The target is a MORN repeat variant from Flavobacteriaceae: MKKLAFILAILAISISSYAQNTKLKTTAKKGDLLEVKLYYNSGELMQHGFYTDDGKILHGSWESFNEDGTRQCVAFYQKGVKVGTWMYYKKDEITKVTYDNNKITNIEKINTKEVIDF

The starting design is an 82-residue minibinder: SQWFKDLREEVREQVKKDKEYLMRAAVKEAKEVAEKKGVEEGLKKLKKLKKEVEELVKPMLKMELQMVQLAEEIFEEKEQQQ

Computed backbone of the complex, before any changes:
Amino acid sequence: MKKLAFILAILAISISSYAQNTKLKTTAKKGDLLEVKLYYNSGELMQHGFYTDDGKILHGSWESFNEDGTRQCVAFYQKGVKVGTWMYYKKDEITKVTYDNNKITNIEKINTKEVIDF
Amino acid sequence: SQWFKDLREEVREQVKKDKEYLMRAAVKEAKEVAEKKGVEEGLKKLKKLKKEVEELVKPMLKMELQMVQLAEEIFEEKEQQQ
């Protein structure tokens, strides 16, 4: 409750300026999670993710973007533990990294010009 | 704050473990190539795989440290209200 009220108050104040590419942060309660968005100075979405409602532990999806709107990364956490299939994006390549309880269990590269096996 | 310093260190340790796993897998694959195609081809494969590991680990670390930085910024703004 107290930390949630603090986070909501920061949403109202987070229009503050920081130098470089960190212009605006927003937070919002989404059920039992705290949704966080970070924007470039251009107004484009830079990062979007979720914490537990106290704001300290990553839980759910996390996405990051280049300023032109293309995706950089998709990540997944369950109570601070890396889970699921994470994706790292490059122009001609996607690397999929699969986690089980913080440990890598599989890696696959998808290349629009060639396939690279591990 | 100490909480966030500890969290950054934990992120660095987890990414270091990921890098070590990836490097072991790269060495294993390069050794298989060397047995089948000769030492020169194995060394070329190892060089390629090592570069690919570094190129993956770098954004991995950067992204996870950014997540911690955002959490710290939110928490510090709370403390300024005291």

The site lies mostly on the target's strands, where aromatic and aliphatic side chains are interspersed with lysines. Binder helix 1 touches target Lys56, Lys82, Tyr99, Ile104 and Ile107. Helix 2 makes most of the contacts, running from target Tyr88 and Trp86 past Trp62 and Tyr51 to Val36 and Lys25.

All structures and binding effects here are model predictions, and experiments might show something different. Each step makes one or more substitutions in the current lead, the best design so far, and is judged against it.

## Step 1: Q69E

Binder Gln69, on helix 2, has no lasting contact with the target. With glutamate in its place, predicted binding is essentially unchanged, and the starting design remains the current lead. Glu69 finds no partner either, which probably explains why the added charge matters so little.

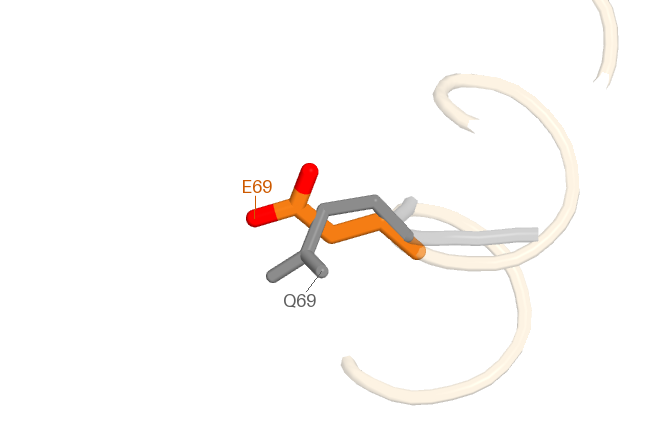
Q69E, with the old side chain gray and the new one orange; target residues, blue in these close-ups, are too distant to appear here. In every panel, a dashed line is a polar contact in that particular model; the text goes by what most predictions agree on, which may be fewer bonds.

## Step 2: E64F+Q66Y

On helix 2, Glu64 forms a salt bridge with target Lys82 and rests against Trp86, while binder Gln66 hydrogen-bonds to target Gln47. Making both aromatic is predicted to diminish binding sharply, and the pair is dropped. The binder can no longer be placed reliably on the target, so its new contacts are unknown. Lost polar pairing or added bulk at either position could be responsible.

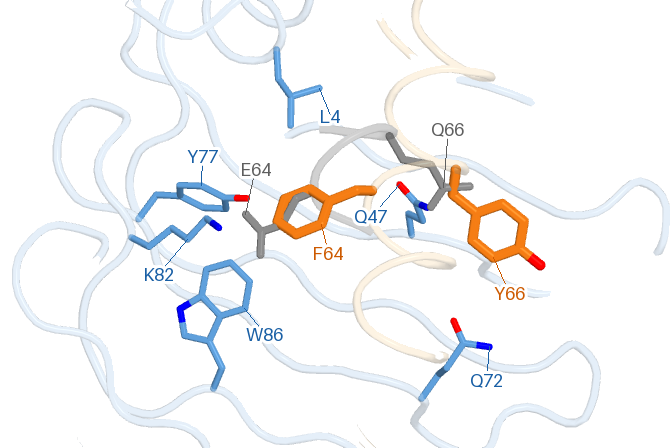
E64F+Q66Y, shown with target residues including Gln47, Tyr77, Lys82 and Trp86.

## Step 3: P59V

Binder Pro59 sits within helix 2 and makes no consistent target contact. Predicted affinity increases greatly with valine, and this variant becomes the current lead. Val59 lies against target Tyr88, and binder Asp18 now packs against target Tyr99, although binder Leu56 loses target Thr95 and Val97. The benefit plausibly has two sources: valine covers part of an aromatic ring, and it supplies the backbone NH that proline lacks for helical hydrogen bonding.

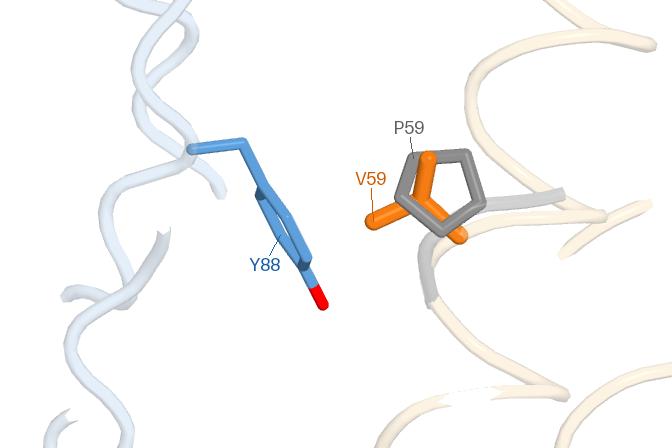
P59V beside target Tyr88.

## Step 4: L7Q+K17E

On helix 1, Leu7 only grazes target Lys56, and binder Lys17 has no regular partner. Together the substitutions are expected to enhance affinity, and both are carried forward.

Neither new residue contacts the target steadily. Elsewhere, binder Phe4 meets target Lys56, binder Tyr21 hydrogen-bonds to the backbone of target Thr105, and a backbone hydrogen bond links binder Met63 to target Gln47. A more negative binder may suit this lysine-rich site, but the two effects cannot be separated.

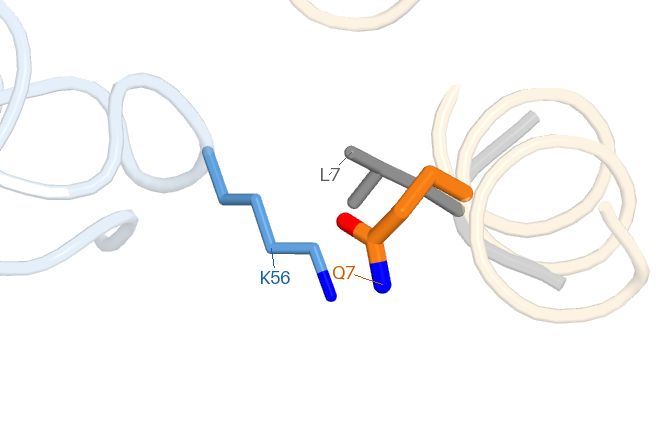
L7Q near target Lys56.

## Step 5: E64M+F75D+K78R

Along helix 2, Glu64 pairs with target Lys82, binder Phe75 leans on target Lys56, and binder Lys78 hydrogen-bonds to the backbone of target Asp53. Predicted binding is reduced, so the current lead stands.

Met64 touches target Trp86 but cannot keep the salt bridge. Asp75 forms one with target Lys56, and Arg78 extends to target Asp54. These gains apparently fail to offset the losses, which include both hydrogen bonds gained in step 4.

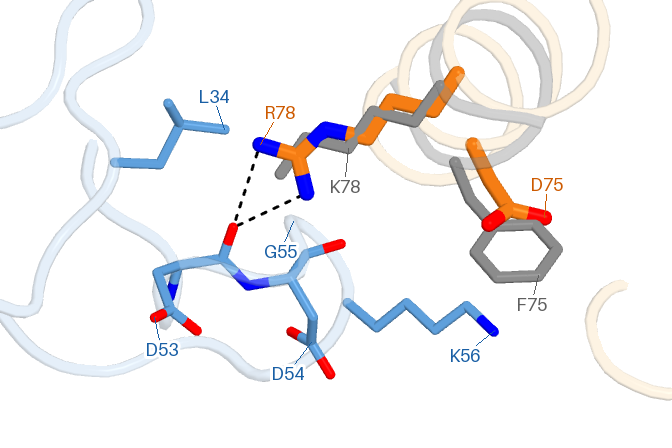
F75D+K78R with target Leu34, Asp53, Asp54, Gly55 and Lys56.

## Step 6: F4V+L56Q

Phe4 on helix 1 contacts target Lys56, and Leu56 on helix 2 contacts target Tyr88. This combination is expected to reduce affinity and is set aside. Val4 loses the lysine, while Gln56 stays against the tyrosine but offers it a more polar surface. Either change could weaken hydrophobic packing.

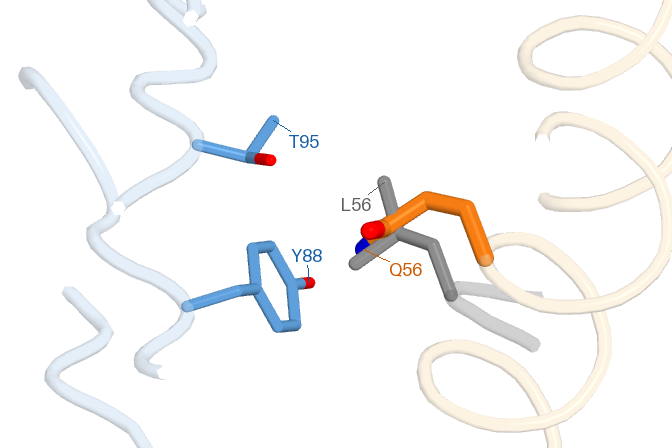
L56Q with target Tyr88 and Thr95.

## Step 7: Q14V+Y21I+M63T

On helix 1, Gln14 touches target Lys82 and Asn102, while binder Tyr21 covers target Ile104 and Ile107 and bonds to the Thr105 backbone. Met63 on helix 2 contacts target Gln47, Ser64, Cys73 and Trp86. Predicted affinity decreases, and none of the three is kept.

Val14 retains its neighbours, but Ile21 holds only target Ile104, and Thr63 scarcely reaches the surface. Shorter, branched side chains at 21 and 63 are the likely cost, though neither is tested alone.

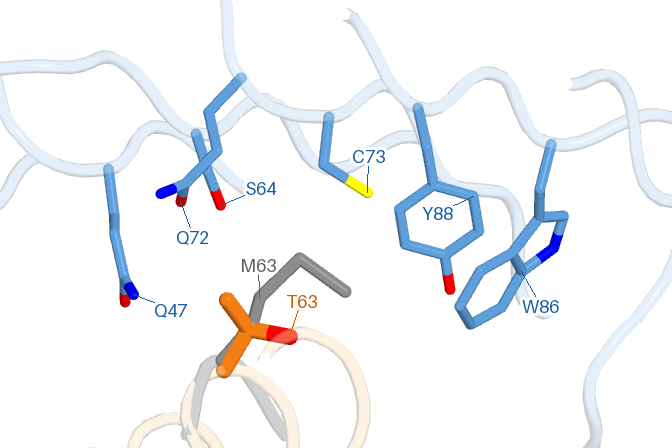
M63T among target Gln47, Ser64, Gln72, Cys73, Trp86 and Tyr88.

## Step 8: Q66E

In the current lead, Gln66 rests against target Leu38 and Gln47. Glutamate is predicted to diminish binding and is not adopted. It hydrogen-bonds to Gln47 but leaves Leu38, and binder Met63 loses its own bond to Gln47. Since the two side chains are nearly the same size, charge is the probable cause: a carboxylate is costly to pull out of water without a positive partner.

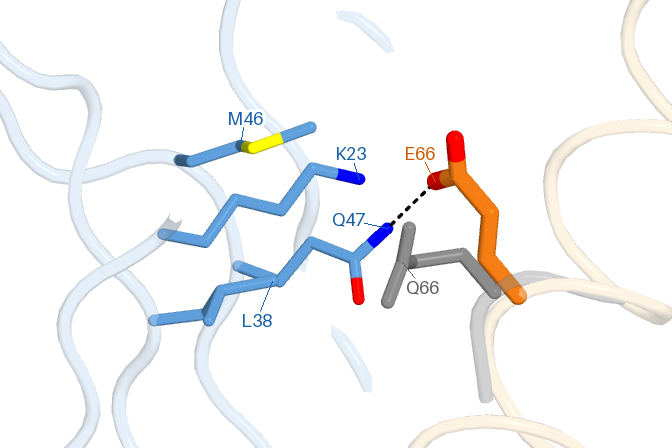
Q66E with target Lys23, Leu38, Met46 and Gln47.

## Step 9: L56Y+F75S

Binder Leu56 and Phe75, far apart on helix 2, lie against target Tyr88 and Lys56 respectively. Predicted binding is greatly reduced, and the pair is discarded.

Tyr56 actually reaches further, touching target Lys90 and hydrogen-bonding to Glu93 and Thr95, whereas binder Ser75 hardly meets Lys56. Lost packing at 75 or an awkward fit at 56 may dominate. Extra contacts at one position do not guarantee a better design.

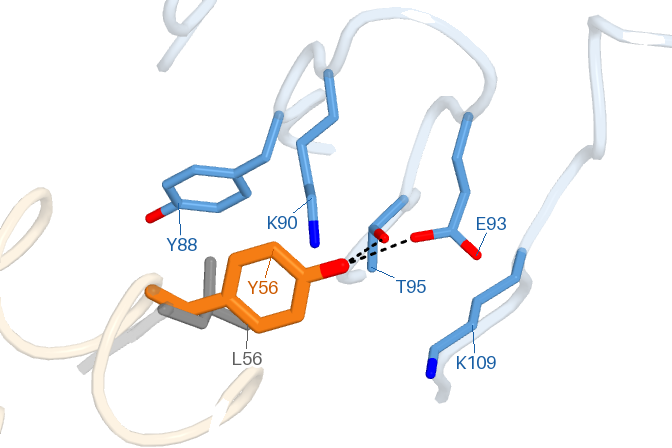
L56Y with target Tyr88, Lys90, Glu93, Thr95 and Lys109.

## Step 10: E64D

Binder Glu64 pairs with target Lys82, and aspartate offers the same charge on a chain one carbon shorter. Predicted affinity decreases, so glutamate stays. Asp64 keeps the salt bridge, but binder Asp18 loses its bridge to that same lysine, and binder Met63 loses target Gln47 and Ser64. Glutamate's length may let both acids share Lys82 without disturbing their neighbours.

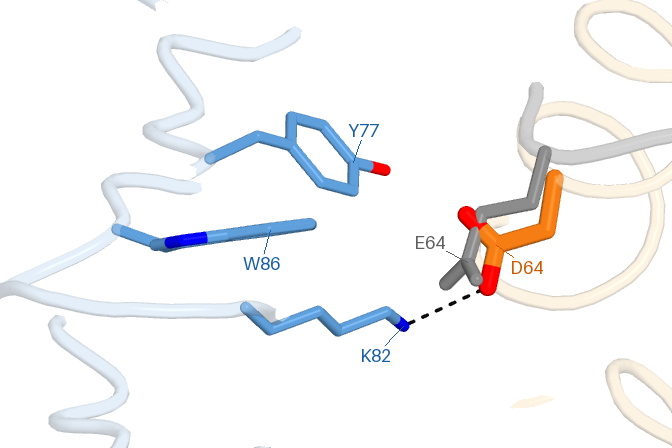
E64D with target Tyr77, Lys82 and Trp86.

## Step 11: E17D+V59D+M60Y

Glu17 on helix 1 has no steady partner. On helix 2, Val59 touches target Gln72 and Tyr88, and binder Met60 shares that tyrosine. The set is expected to reduce affinity severely and is rejected.

Asp17 remains free and Tyr60 still meets the ring, but Asp59 trades its packing for a salt bridge with target Lys90. Given step 3, losing valine is a reasonable suspect, although the bulkier Tyr60 may contribute.

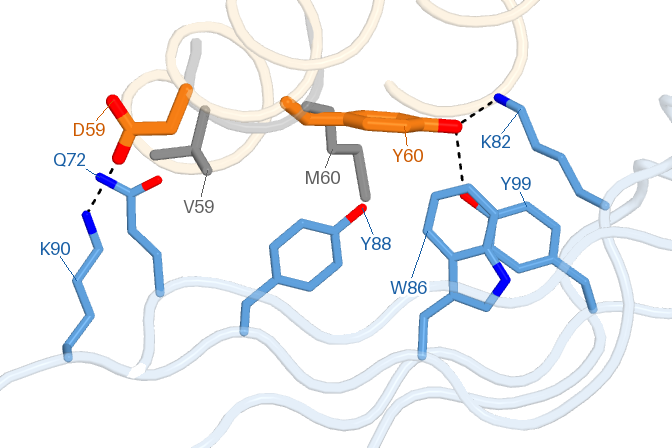
V59D+M60Y with target residues including Gln72, Trp86, Tyr88 and Lys90.

## Step 12: A25V+A71M

Ala25 on helix 1 makes no regular contact, while Ala71 on helix 2 meets target Tyr51 through packing and a backbone hydrogen bond. Predicted binding is about the same, and the current lead is retained.

Val25 reaches target Ile107, and Met71 touches target Tyr51 and Lys56. However, the backbone bond disappears, and binder Trp3, Phe4 and Phe75 all lose Lys56. The new packing seems merely to replace the old.

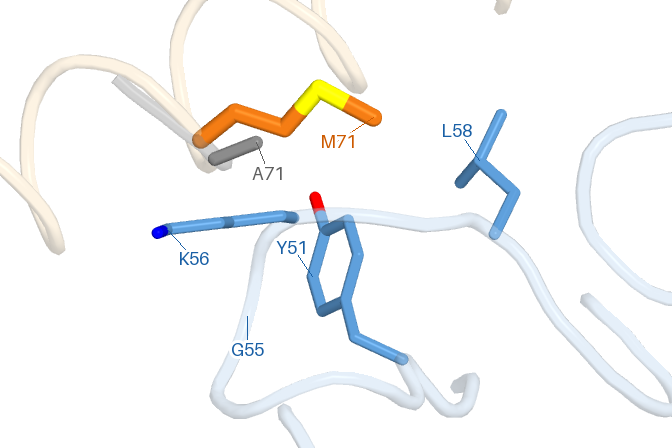
A71M with target Tyr51, Gly55, Lys56 and Leu58.

## Step 13: E17F+Y21W+L22F

All three positions are on helix 1. Glu17 lacks a consistent contact, Tyr21 engages target Ile104, Thr105 and Ile107, and binder Leu22 also touches Ile107. These substitutions are predicted to diminish binding and are left behind.

Phe17 finds no partner, Trp21 moves its hydrogen bond to the target Ile104 backbone, and Phe22 adds target Val97 and Ile104. Binder Phe4 and Met63 lose contacts, suggesting that the larger rings may shift the binder's seating.

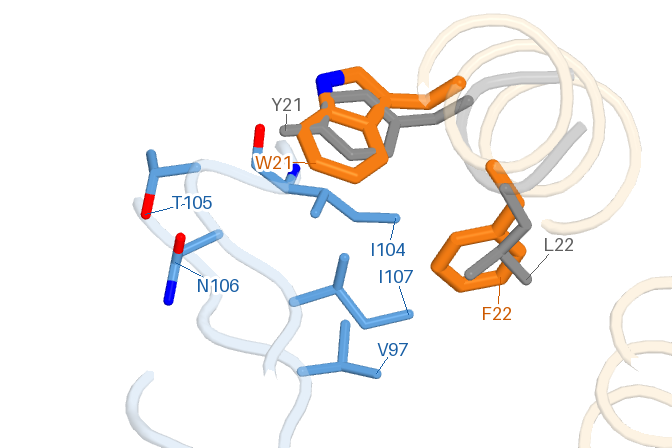
Y21W+L22F with target Val97, Ile104, Thr105, Asn106 and Ile107.

## Step 14: I74L+F75V

Near the end of helix 2, Ile74 nestles among target Lys25, Thr27, Leu34, Val36 and Tyr51, and binder Phe75 contacts target Lys56. Predicted affinity hardly moves, and neither substitution is taken up. Leu74 gives up Thr27 and Leu34, while Val75 still touches Lys56. This region appears to tolerate changes of shape when the side chains stay hydrophobic.

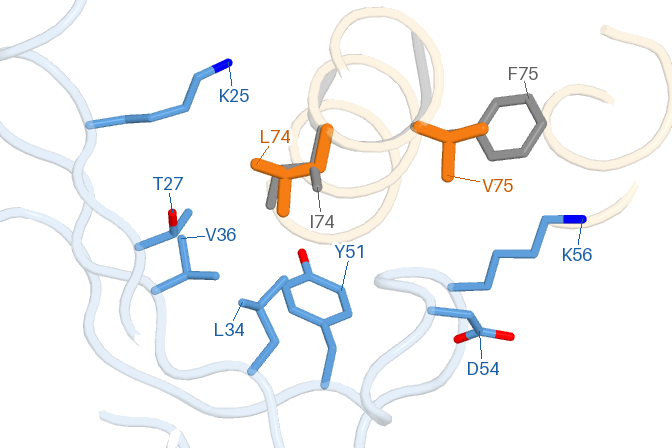
I74L+F75V with target residues including Lys25, Val36, Tyr51 and Lys56.

## Step 15: E17D

Binder Glu17, with no persistent target contact, is now shortened on its own. Predicted binding is effectively unchanged, and the current lead keeps glutamate. Asp17 likewise has no steady partner. This suggests that the large loss in step 11 comes from the substitution at 59, at 60, or both.

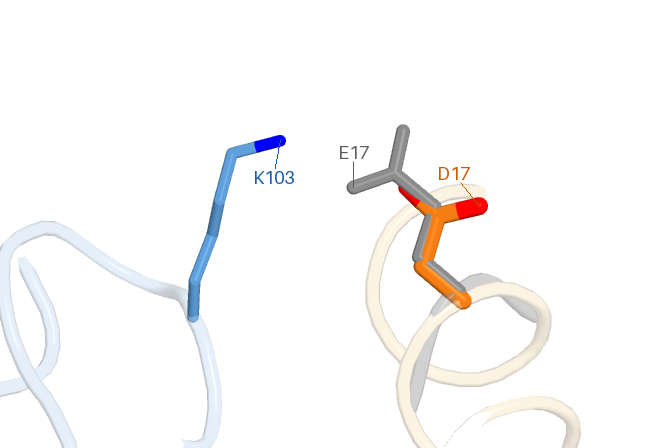
E17D near target Lys103.

## Step 16: K37E+M67Q+A71G

Lys37 on helix 1 has no stable contact. On helix 2, Met67 lies against target Leu58, Trp62 and Tyr77, binder Ala71 touches target Tyr51, and both make backbone hydrogen bonds with Tyr51. The combination is predicted to boost binding, and all three substitutions enter the current lead.

Gln67 preserves methionine's contacts and adds hydrogen bonds to target Gln47 and Tyr77. Gly71 keeps only the backbone bond, and Glu37 stays unpaired. Glutamine plausibly suits a pocket with both hydrophobic walls and polar groups, but the smaller residue at 71 or the charge reversal at 37 could also help.

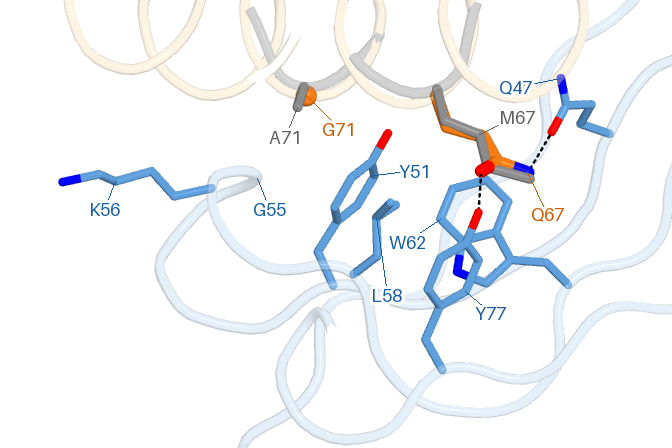
M67Q+A71G with target residues including Gln47, Tyr51, Leu58, Trp62 and Tyr77.

## Step 17: E72Y

Glu72 on helix 2 only brushes target Gly55. Tyrosine leaves predicted binding much as it was and is not retained. Its contact with Gly55 is just as marginal, so the ring probably has little surface to bury.

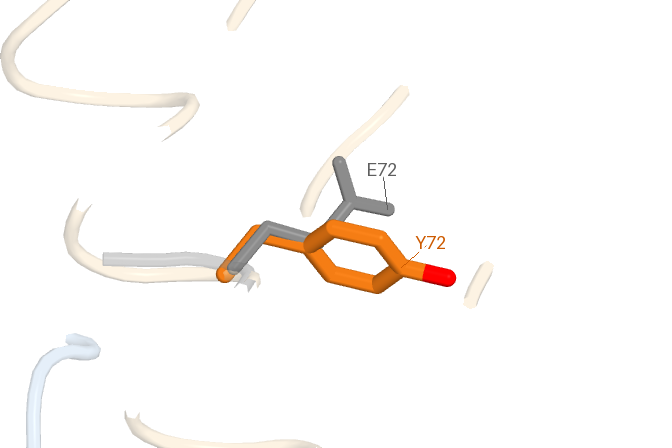
E72Y, with no target residue close enough to be drawn.

## What this target wants

The best design is the variant from step 16, carrying L7Q+K17E+K37E+P59V+M67Q+A71G. Its predicted binding is greatly improved over the start, and its interface is modelled with confidence.

Its sequence is: SQWFKDQREEVREQVKEDKEYLMRAAVKEAKEVAEKEGVEEGLKKLKKLKKEVEELVKVMLKMELQQVQLGEEIFEEKEQQQ

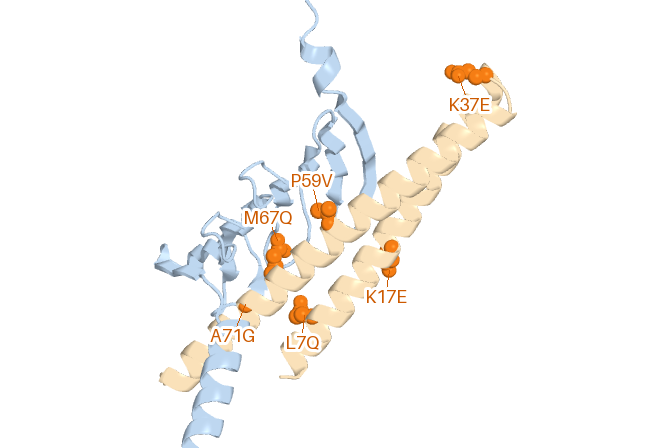
The final complex, with the target pale blue, the binder pale orange and side chains that differ from the start as orange spheres.

The predictions favor a binder whose helix 2 carries most of the interface. Leu56, Val59 and Met60 provide nonpolar cover for target Tyr88, with valine over proline at 59 the clearest single gain. Further along, they favor a long side chain such as methionine at 63, glutamate at 64 for target Lys82, and neutral glutamine at 66. Glutamine at 67 combines packing with hydrogen bonding, while 74 and 75 appear to prefer hydrophobic residues.

On helix 1, the favored design pairs Asp18 with target Lys82 and Tyr99, and lays binder Tyr21 and Leu22 over the target's Ile104 and Ile107 patch. Binder Trp3 and Phe4 gather around target Lys56. Binder Glu17 pairs with target Lys103 in the final model, though aspartate serves about as well in step 15, and positions 69 and 72 are indifferent to the substitutions tried.

The predictions argue directly against proline at 59, a shorter acid at 64 and a negative charge at 66. Less certainly, because the substitutions come in groups, they disfavor aspartate at 59, polar replacements at 56 and 75, shortening 21 or 63, and larger aromatic residues at 21, 22, 60, 64 and 66.